# Tuning a nanobody against a Uso1/P115-like head domain

The target comes from a Strongyloidea protein containing the head domain of a Uso1/P115-like vesicle tether.

Target sequence: MLKKPVFIPSLLAAIDDYDITVRRVGIQLLTSLLRHRGPEVQAAVMAQPTGVPHLVDIVHDRREVVRNEAVLMLCELSRSNSQIQQLLAYENTFVHLLDIIDTEPLDSIIIEDCLFVILNLLRKNAMNQQLFRENNLIARLCVVLNAFLYGSEEEPDGGEWVKQRTANIIFLLQVIRSLVSPDNSGTNTHAAQKAIHQTSSFYHCS

Starting nanobody (VHH): QVQLVESGGGLVQVGGSLRLSCVVSGSIDDYYWMGWYRQAPGKRREMVADITTLGSAKYAGSVKGRFTISRDNAKKTSYLQMNNVKPEDTGVYYCRLIAVVVYWGQGTQVTVSS

Folding the sequences together gives this model.
Amino acid sequence: MLKKPVFIPSLLAAIDDYDITVRRVGIQLLTSLLRHRGPEVQAAVMAQPTGVPHLVDIVHDRREVVRNEAVLMLCELSRSNSQIQQLLAYENTFVHLLDIIDTEPLDSIIIEDCLFVILNLLRKNAMNQQLFRENNLIARLCVVLNAFLYGSEEEPDGGEWVKQRTANIIFLLQVIRSLVSPDNSGTNTHAAQKAIHQTSSFYHCS
Amino acid sequence: QVQLVESGGGLVQVGGSLRLSCVVSGSIDDYYWMGWYRQAPGKRREMVADITTLGSAKYAGSVKGRFTISRDNAKKTSYLQMNNVKPEDTGVYYCRLIAVVVYWGQGTQVTVSS
């Protein structure tokens, strides 16, 4: 299957197809290849002149199912590869994922997937952490966290919805924790530390 | 300091319309969410509508189709258009702003009369 990495240019072309079914299949196949032959597929994507920028653009697809599959593809593309992680950050992937979070219900699965990609790009990557801070994106994380904290709602009954909302909060806290260190001071960092404390108190004391 | 000033509340007849406004005064980052909550006598404060910086809106089921939330980011203002109001819409309406800190307005009374 991966004996012919030249296959990647054909997948990149399929992802641009007019037919949504062809785009979905192309993304799903690329995701499967990344999962089973990660380093080889990552290298083949990097060999393409606009490979990484092209894949990032898919998160703007008008069809929600294609967009969501692109986020899953980015989870695999970013895994254990600092060069790809830096390229993804350069292509403004943080903002694109935060924009998806902005439009989705707080208990949706896609929020977890977006946060997981963000965490992959930040974990053990000081350059990407600095870029995230410099673009004032910690403030956006604080807004989302406060929406969880003060979004009163709908605590319906649903066990699955409570579990997914809790998972989303846990991932969000992990992302914020990766950005807040003793070496980093600033208004948004202090607000993030306060928001973490309030959230921990809410979920532990209630 | 950041303050939220609600206006537009008052008396409105059943089936009528009313528009609430909330203006943010003071210095604040450009990224924040806004919302409207209400509290009837003897009841808990409940969400009515929320709107994100990018304009994504959510509504309580009891007001969906009748109320519309909108915002003008240049004026730092949120609007709640209340159409076809019902007696159960009576209460104090609070503006809420979610930024790195959460702010609440002092509330504006809406009374639906028959």

Residues are numbered sequentially along each chain, with no antibody numbering scheme. Every structure and binding outcome here is computed, not measured.

## The site

On the target, one helical stretch presents Asp99, Asp102 and Thr103, followed by a loop with Glu104 and Pro105. Another presents Ala139, Arg140, Val143, Asn146, Ala147 and Tyr150, followed by a loop with Gly151 and Ser152.

The starting nanobody hydrogen-bonds to target Asp102 through Tyr31 and Trp33 in CDR1 and Thr52 in CDR2. Its CDR3 lies along the second stretch, where the backbone of Ala99 and Val100 hydrogen-bonds to target Asn146. Each mutant is made from the running best and compared with it.

## Y31T

Does Y31T, in CDR1, damage binding to the target?

Prediction: It does; modelled binding suffers.

The binder's Tyr31 hydrogen-bonds to target Asp102 and rests against Arg140 and Val143. Threonine keeps the latter two contacts but loses the bond, probably because its hydroxyl cannot reach as far. Binder Trp33 and Ile98 also lose some packing, and small gains in CDR2 do not compensate.

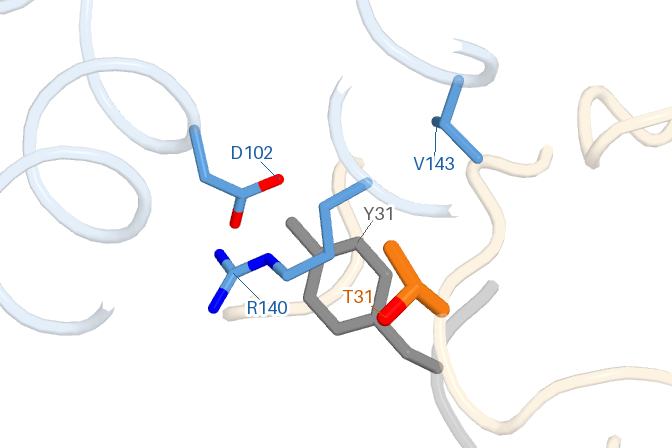
Y31T with the old side chain in gray, the new one in orange, and target Asp102, Arg140 and Val143 in blue. Dashes in these pictures mark polar contacts in a single prediction; the description keeps to bonds found in a majority of the models.

## S56E

Would S56E, in CDR2, make the binder better?

Prediction: Probably not; it looks worse.

Serine and glutamate both lie against target Thr103, so the contacts do not explain the decline. One possibility is that a new negative charge is unwelcome near the target's acidic Asp102.

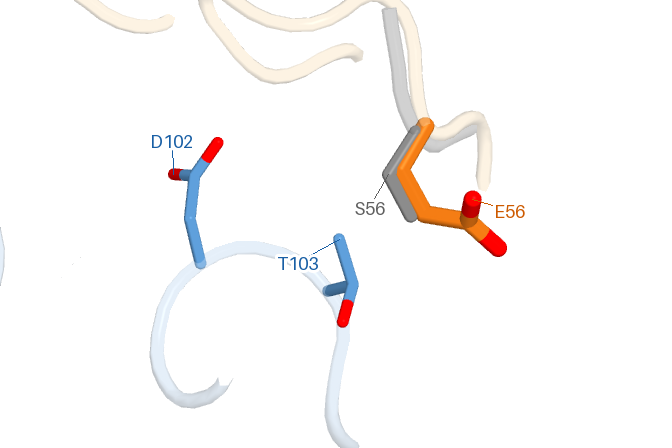
S56E beside target Asp102 and Thr103.

## Y31I

Is there any binding benefit from Y31I?

Prediction: None. It's a major liability in the model.

The mutant has no reliable docked arrangement, so its contacts cannot be read. Isoleucine lacks both the ring and the hydroxyl of tyrosine. Together with Y31T, this suggests that the position needs tyrosine's combination of reach and hydrogen bonding to target Asp102.

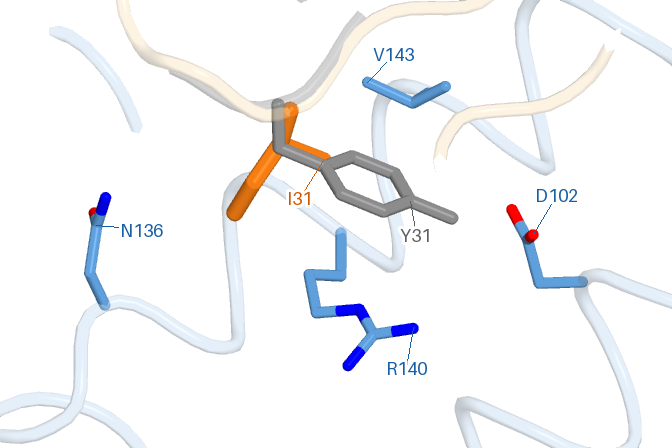
Y31I near target Asp102, Asn136, Arg140 and Val143.

## L54H

Is the CDR2 mutant L54H a weaker or stronger partner for the target?

Prediction: Weaker, it appears.

The binder's Leu54 sits against target Asp99 and Asp102. Histidine hydrogen-bonds to both, but gives up the packing on Asp99, while binder Ile98 slips off target Val143. The new bonds may not repay the cost of stripping water from these polar groups.

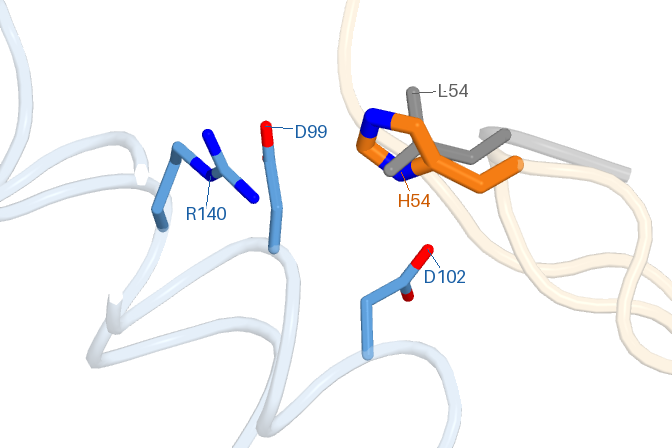
L54H with target Asp99, Asp102 and Arg140.

## T52Y

Should I expect T52Y, in CDR2, to boost binding?

Prediction: No, expect a steep decline.

The binder's Thr52 both touches and hydrogen-bonds to target Asp102. With tyrosine, the model cannot place the nanobody with confidence. Tyrosine has a hydroxyl too, but its ring is probably too large for a spot so close to the target.

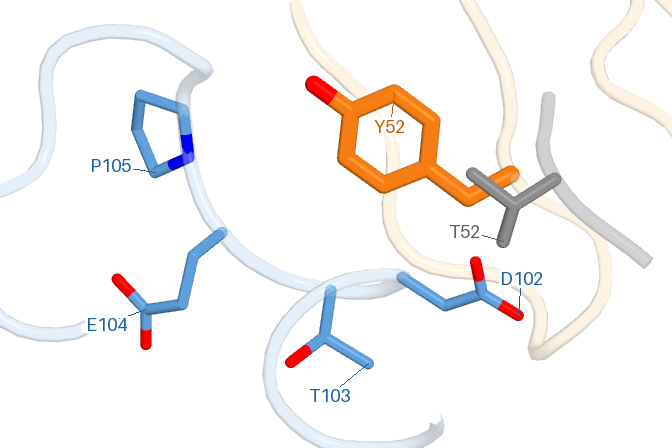
T52Y beside target Asp102, Thr103, Glu104 and Pro105.

## R96F

Does R96F, in CDR3, damage binding?

Prediction: It doesn't; computed binding is stable.

The binder's Arg96 hydrogen-bonds to the backbone of target Tyr150, a residue that phenylalanine only grazes. Meanwhile, binder Asp50 gains a bond to the backbone of target Ser152, and Ile98 reaches Tyr150. The arginine's bond seems replaceable, but with no net gain the starting design remains the running best.

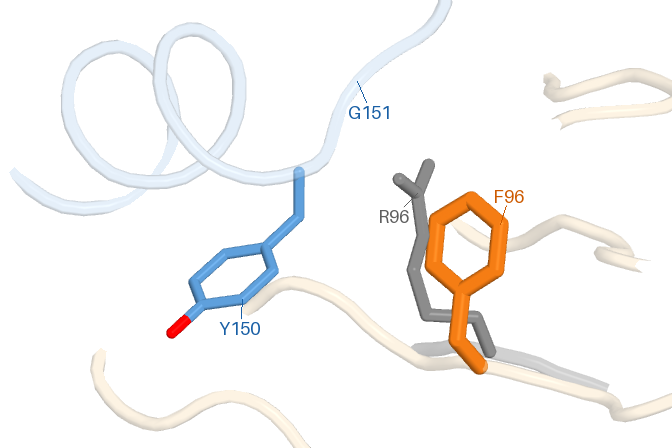
R96F next to target Tyr150 and Gly151.

## T52I

Would T52I make the binder better?

Prediction: Probably not; it looks far worse.

No trustworthy complex emerges. Isoleucine is branched like threonine, but it is larger and has no hydroxyl to offer target Asp102. As with tyrosine, crowding is a plausible cause.

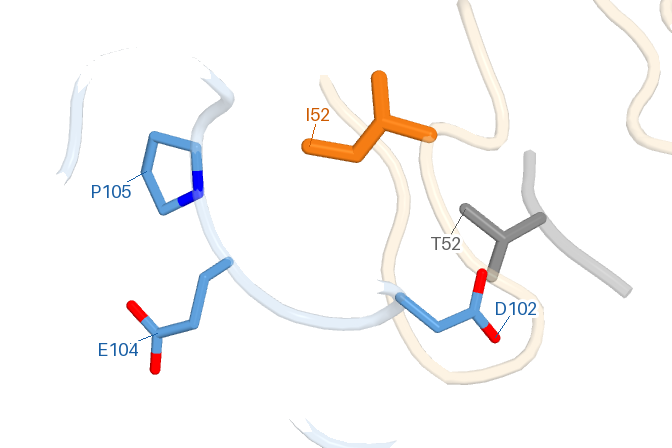
T52I laid onto the earlier design's pose, with target Asp102, Glu104 and Pro105.

## L54E

Is there any binding benefit from L54E?

Prediction: None; it is expected to be a severe liability.

The docking becomes uncertain. Glutamate puts a negative charge where leucine meets target Asp99 and Asp102, so repulsion is a likely reason. Both polar replacements at this position fare worse than leucine.

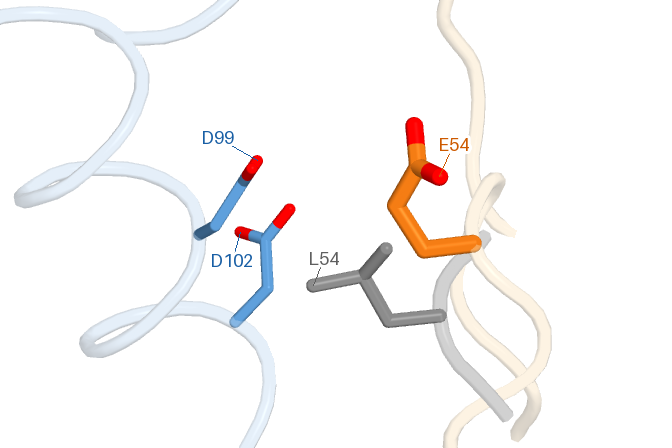
L54E beside target Asp99 and Asp102.

## R96G

Is the R96G mutant a weaker or stronger partner?

Prediction: Stronger, it appears.

Glycine gives up the bond to target Tyr150 and makes no lasting contact itself. Instead, binder framework residues Met47 and Trp104 settle against target Gly151 and Tyr150, and binder Lys58 bonds to the backbone of target Asp102. Binder Leu54 and Ile98 each lose some packing.

Since bulky phenylalanine only matches arginine, the gain may come from clearing space for the framework to approach. R96G is carried forward in the running best.

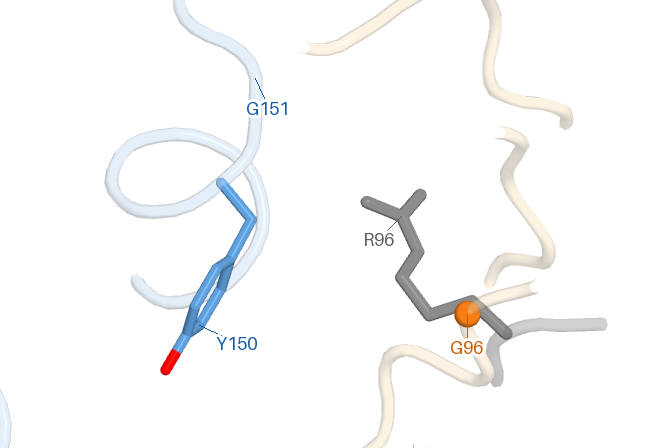
R96G next to target Tyr150 and Gly151.

## I98D

Should I expect I98D, in CDR3, to boost binding?

Prediction: No, expect a large drop.

In the running best, Ile98 leans on target Asn146, near the nonpolar Val143 and Ala147. The aspartate mutant yields no dependable binding mode. Burying a charge against this largely hydrophobic patch is probably costly.

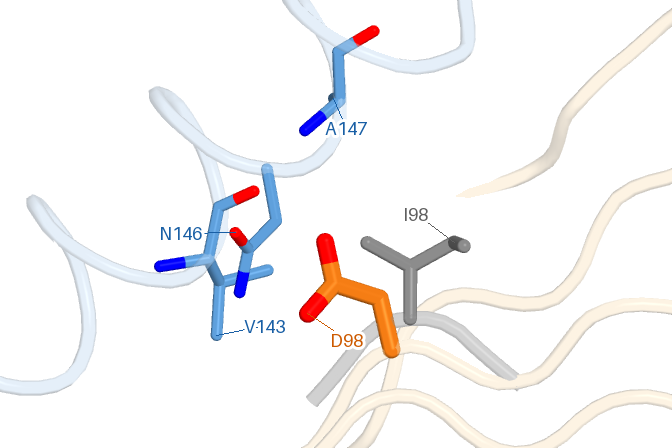
I98D laid onto the earlier design's pose, with target Val143, Asn146 and Ala147.

## K58W

Does K58W, in CDR2, damage binding?

Prediction: It does; modelled binding suffers badly.

Tryptophan trades lysine's bond to the backbone of target Asp102 for contact with Thr103, Glu104 and Pro105. Binder Leu54 regains its packing on Asp102, while Trp33 loses its own. The broader footprint does not help, perhaps because the ring disturbs the fit or because a positive charge suits this acidic region.

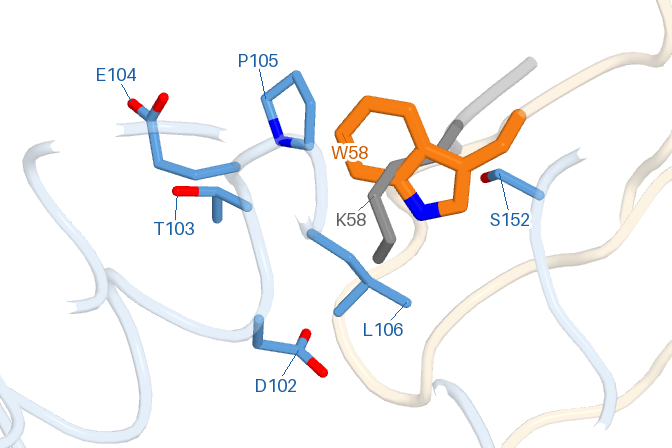
K58W with target Asp102, Thr103, Glu104, Pro105, Leu106 and Ser152.

## I98S

Would I98S make the binder better?

Prediction: Probably not; it looks much worse.

Ile98's packing on target Asn146 again gives way to an unreliable model of the complex. Serine is uncharged, so charge alone cannot explain both results at this position. The shared problem is more likely the loss of hydrophobic bulk.

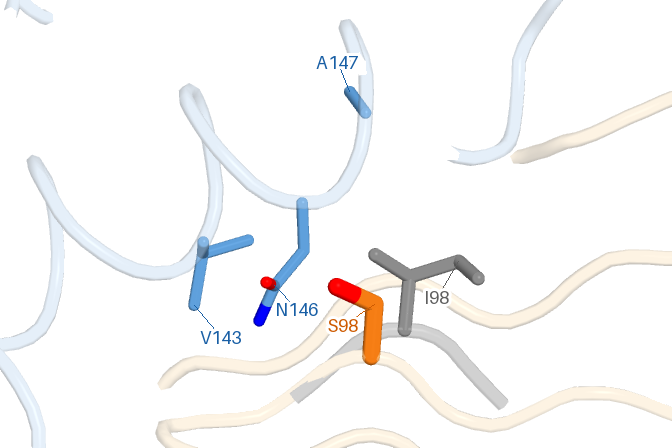
I98S near target Val143, Asn146 and Ala147.

## W33R

Is there any binding benefit from W33R, in CDR1?

Prediction: No benefit and no harm are expected.

The binder's Trp33 now packs against target Asp102, Val143 and Ala147. Arginine keeps the last two contacts, plausibly through its long aliphatic stem. Binder Leu54 picks up Asp102 while Lys58 loses its bond there. The running best keeps tryptophan.

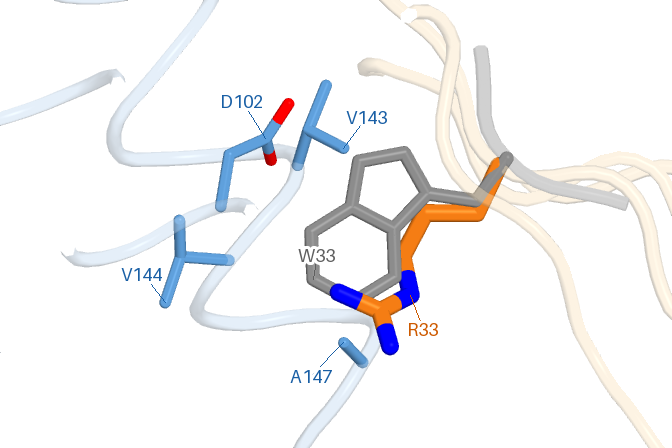
W33R with target Asp102, Val143, Val144 and Ala147.

## V100T

Is the CDR3 mutant V100T a weaker or stronger partner?

Prediction: Apparently neither.

Threonine has nearly the shape of valine. It keeps the contact with target Ala139 and the binder's backbone bond to target Asn146, losing only a contact with Ala191. That bond needs no particular side chain, which may explain the tolerance. Valine stays.

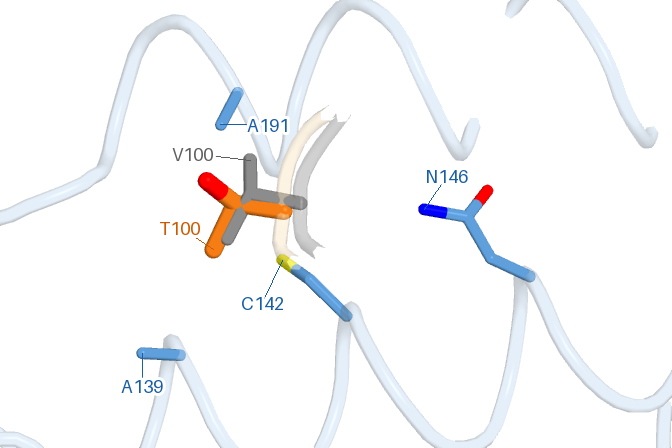
V100T among target Ala139, Cys142, Asn146 and Ala191.

## T52S

Should I expect T52S to boost binding?

Prediction: Yes, a boost is likely.

In the running best, Thr52 touches target Asp102 but no longer hydrogen-bonds to it. Serine, one methyl smaller, hardly reaches it, so the contacts do not explain the gain. Relief of crowding would fit the poor results with tyrosine and isoleucine. T52S joins R96G in the running best.

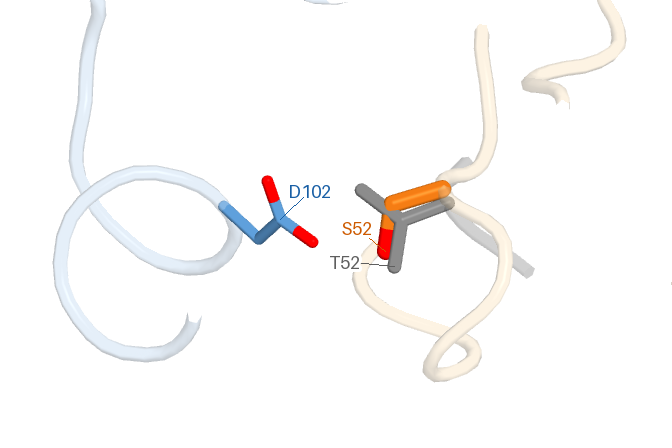
T52S beside target Asp102.

## W33R with Ser52

Does W33R damage binding now that the binder carries Ser52?

Prediction: It does; computed binding declines.

Arginine bonds to the backbone of target Asp102 but keeps only Val143 of tryptophan's three packing partners. Binder Lys58 gains a bond to the backbone of target Glu104, and Val100 loses touch with Ala191. The earlier, neutral version retained target Ala147, so covering that residue may matter. A substitution's effect can depend on what surrounds it.

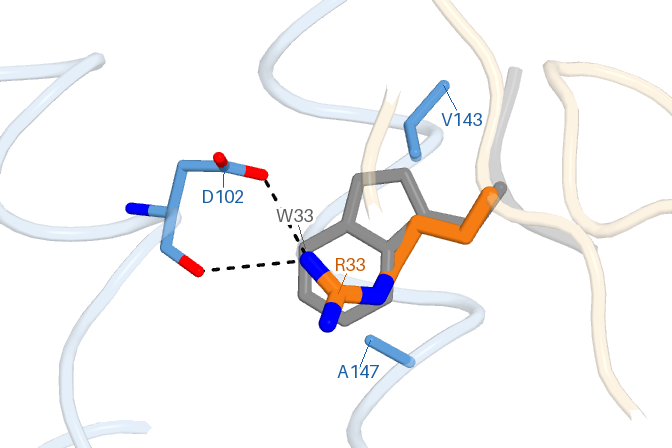
W33R with target Asp102, Val143 and Ala147.

## T53N

Would T53N, in CDR2, make the binder better?

Prediction: Probably, yes.

The binder's Thr53 has no consistent contact with the target. With asparagine, the backbones of binder residues 53 and 54 both hydrogen-bond to target Asp102, and Ser52 bonds to that residue's side chain and backbone. This apparently outweighs losing binder Lys58's bond to Asp102 and Val100's contact with target Ala191.

Asparagine readily adopts turn conformations, so it may help the loop cradle the aspartate. T53N is carried forward.

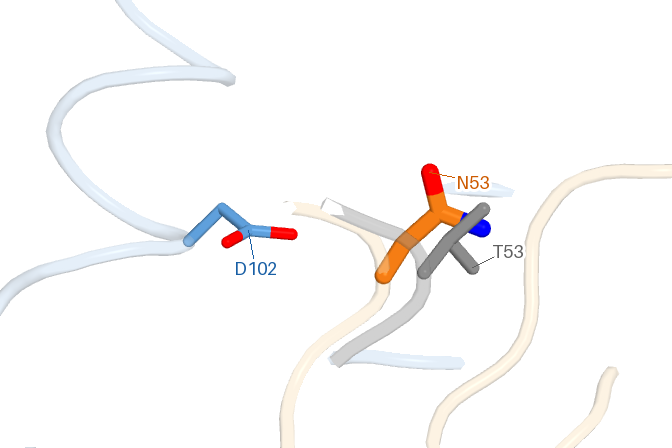
T53N beside target Asp102.

## V102L

Is there any binding benefit from V102L, in CDR3?

Prediction: None. The model marks it as a liability.

Like valine, leucine contacts target Asn146 and Tyr150. However, binder Met47 and Trp104 lose their hold on target Gly151 and Tyr150, while Tyr31 adds packing on Asp102. The longer side chain may push away the framework that R96G brought in.

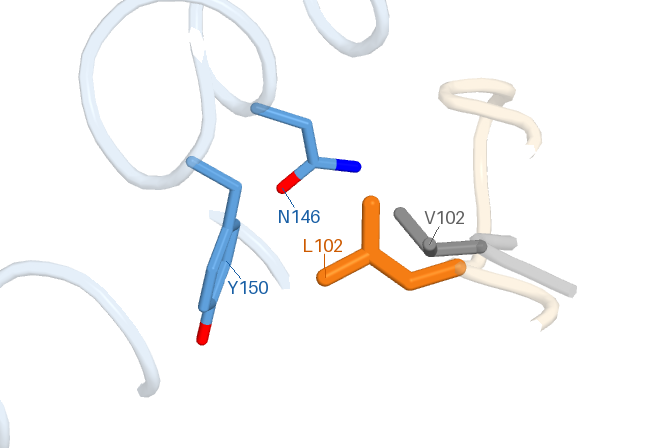
V102L against target Asn146 and Tyr150.

## The final design

The best design overall is T52S/T53N/R96G. It is predicted to bind far better than the starting nanobody, and its interface is modelled with confidence.

Final sequence: QVQLVESGGGLVQVGGSLRLSCVVSGSIDDYYWMGWYRQAPGKRREMVADISNLGSAKYAGSVKGRFTISRDNAKKTSYLQMNNVKPEDTGVYYCGLIAVVVYWGQGTQVTVSS

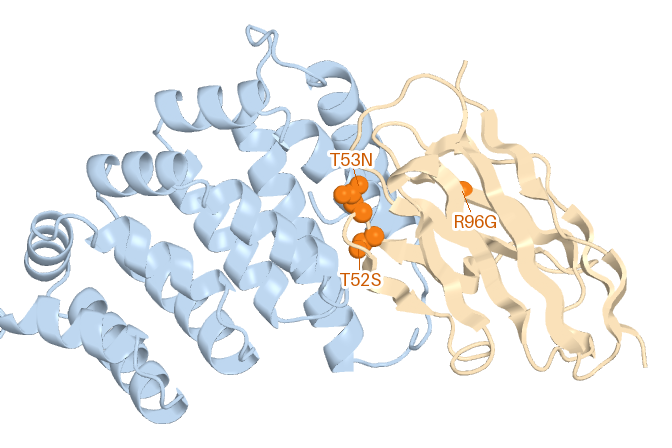
The final complex, with the target in pale blue, the binder in pale orange, and side chains that differ from the start as orange spheres.

## What this target wants from a binder

The predictions favor surrounding target Asp102 with hydrogen bonds, from the binder's Tyr31, a small Ser52, and the backbone of Asn53 and Leu54. They prefer leucine at 54, against target Asp99, and tryptophan at 33, covering target Val143 and Ala147.

Along the second helical stretch, they favor a hydrophobic Ile98 and a compact Val102, with the backbone of binder residues 99 and 100 bonded to target Asn146. Position 100 accepts valine or threonine. Glycine does best at 96, apparently letting the framework close in, with binder Tyr37, Met47 and Trp104 meeting the target from Tyr150 to Ser152.

The predictions argue against glutamate at binder positions 54 and 56, extra bulk at 52, 58 and 102, shorter side chains at 31, and small polar or acidic ones at 98. Here, making room and positioning the backbone appear more useful than adding side-chain contacts.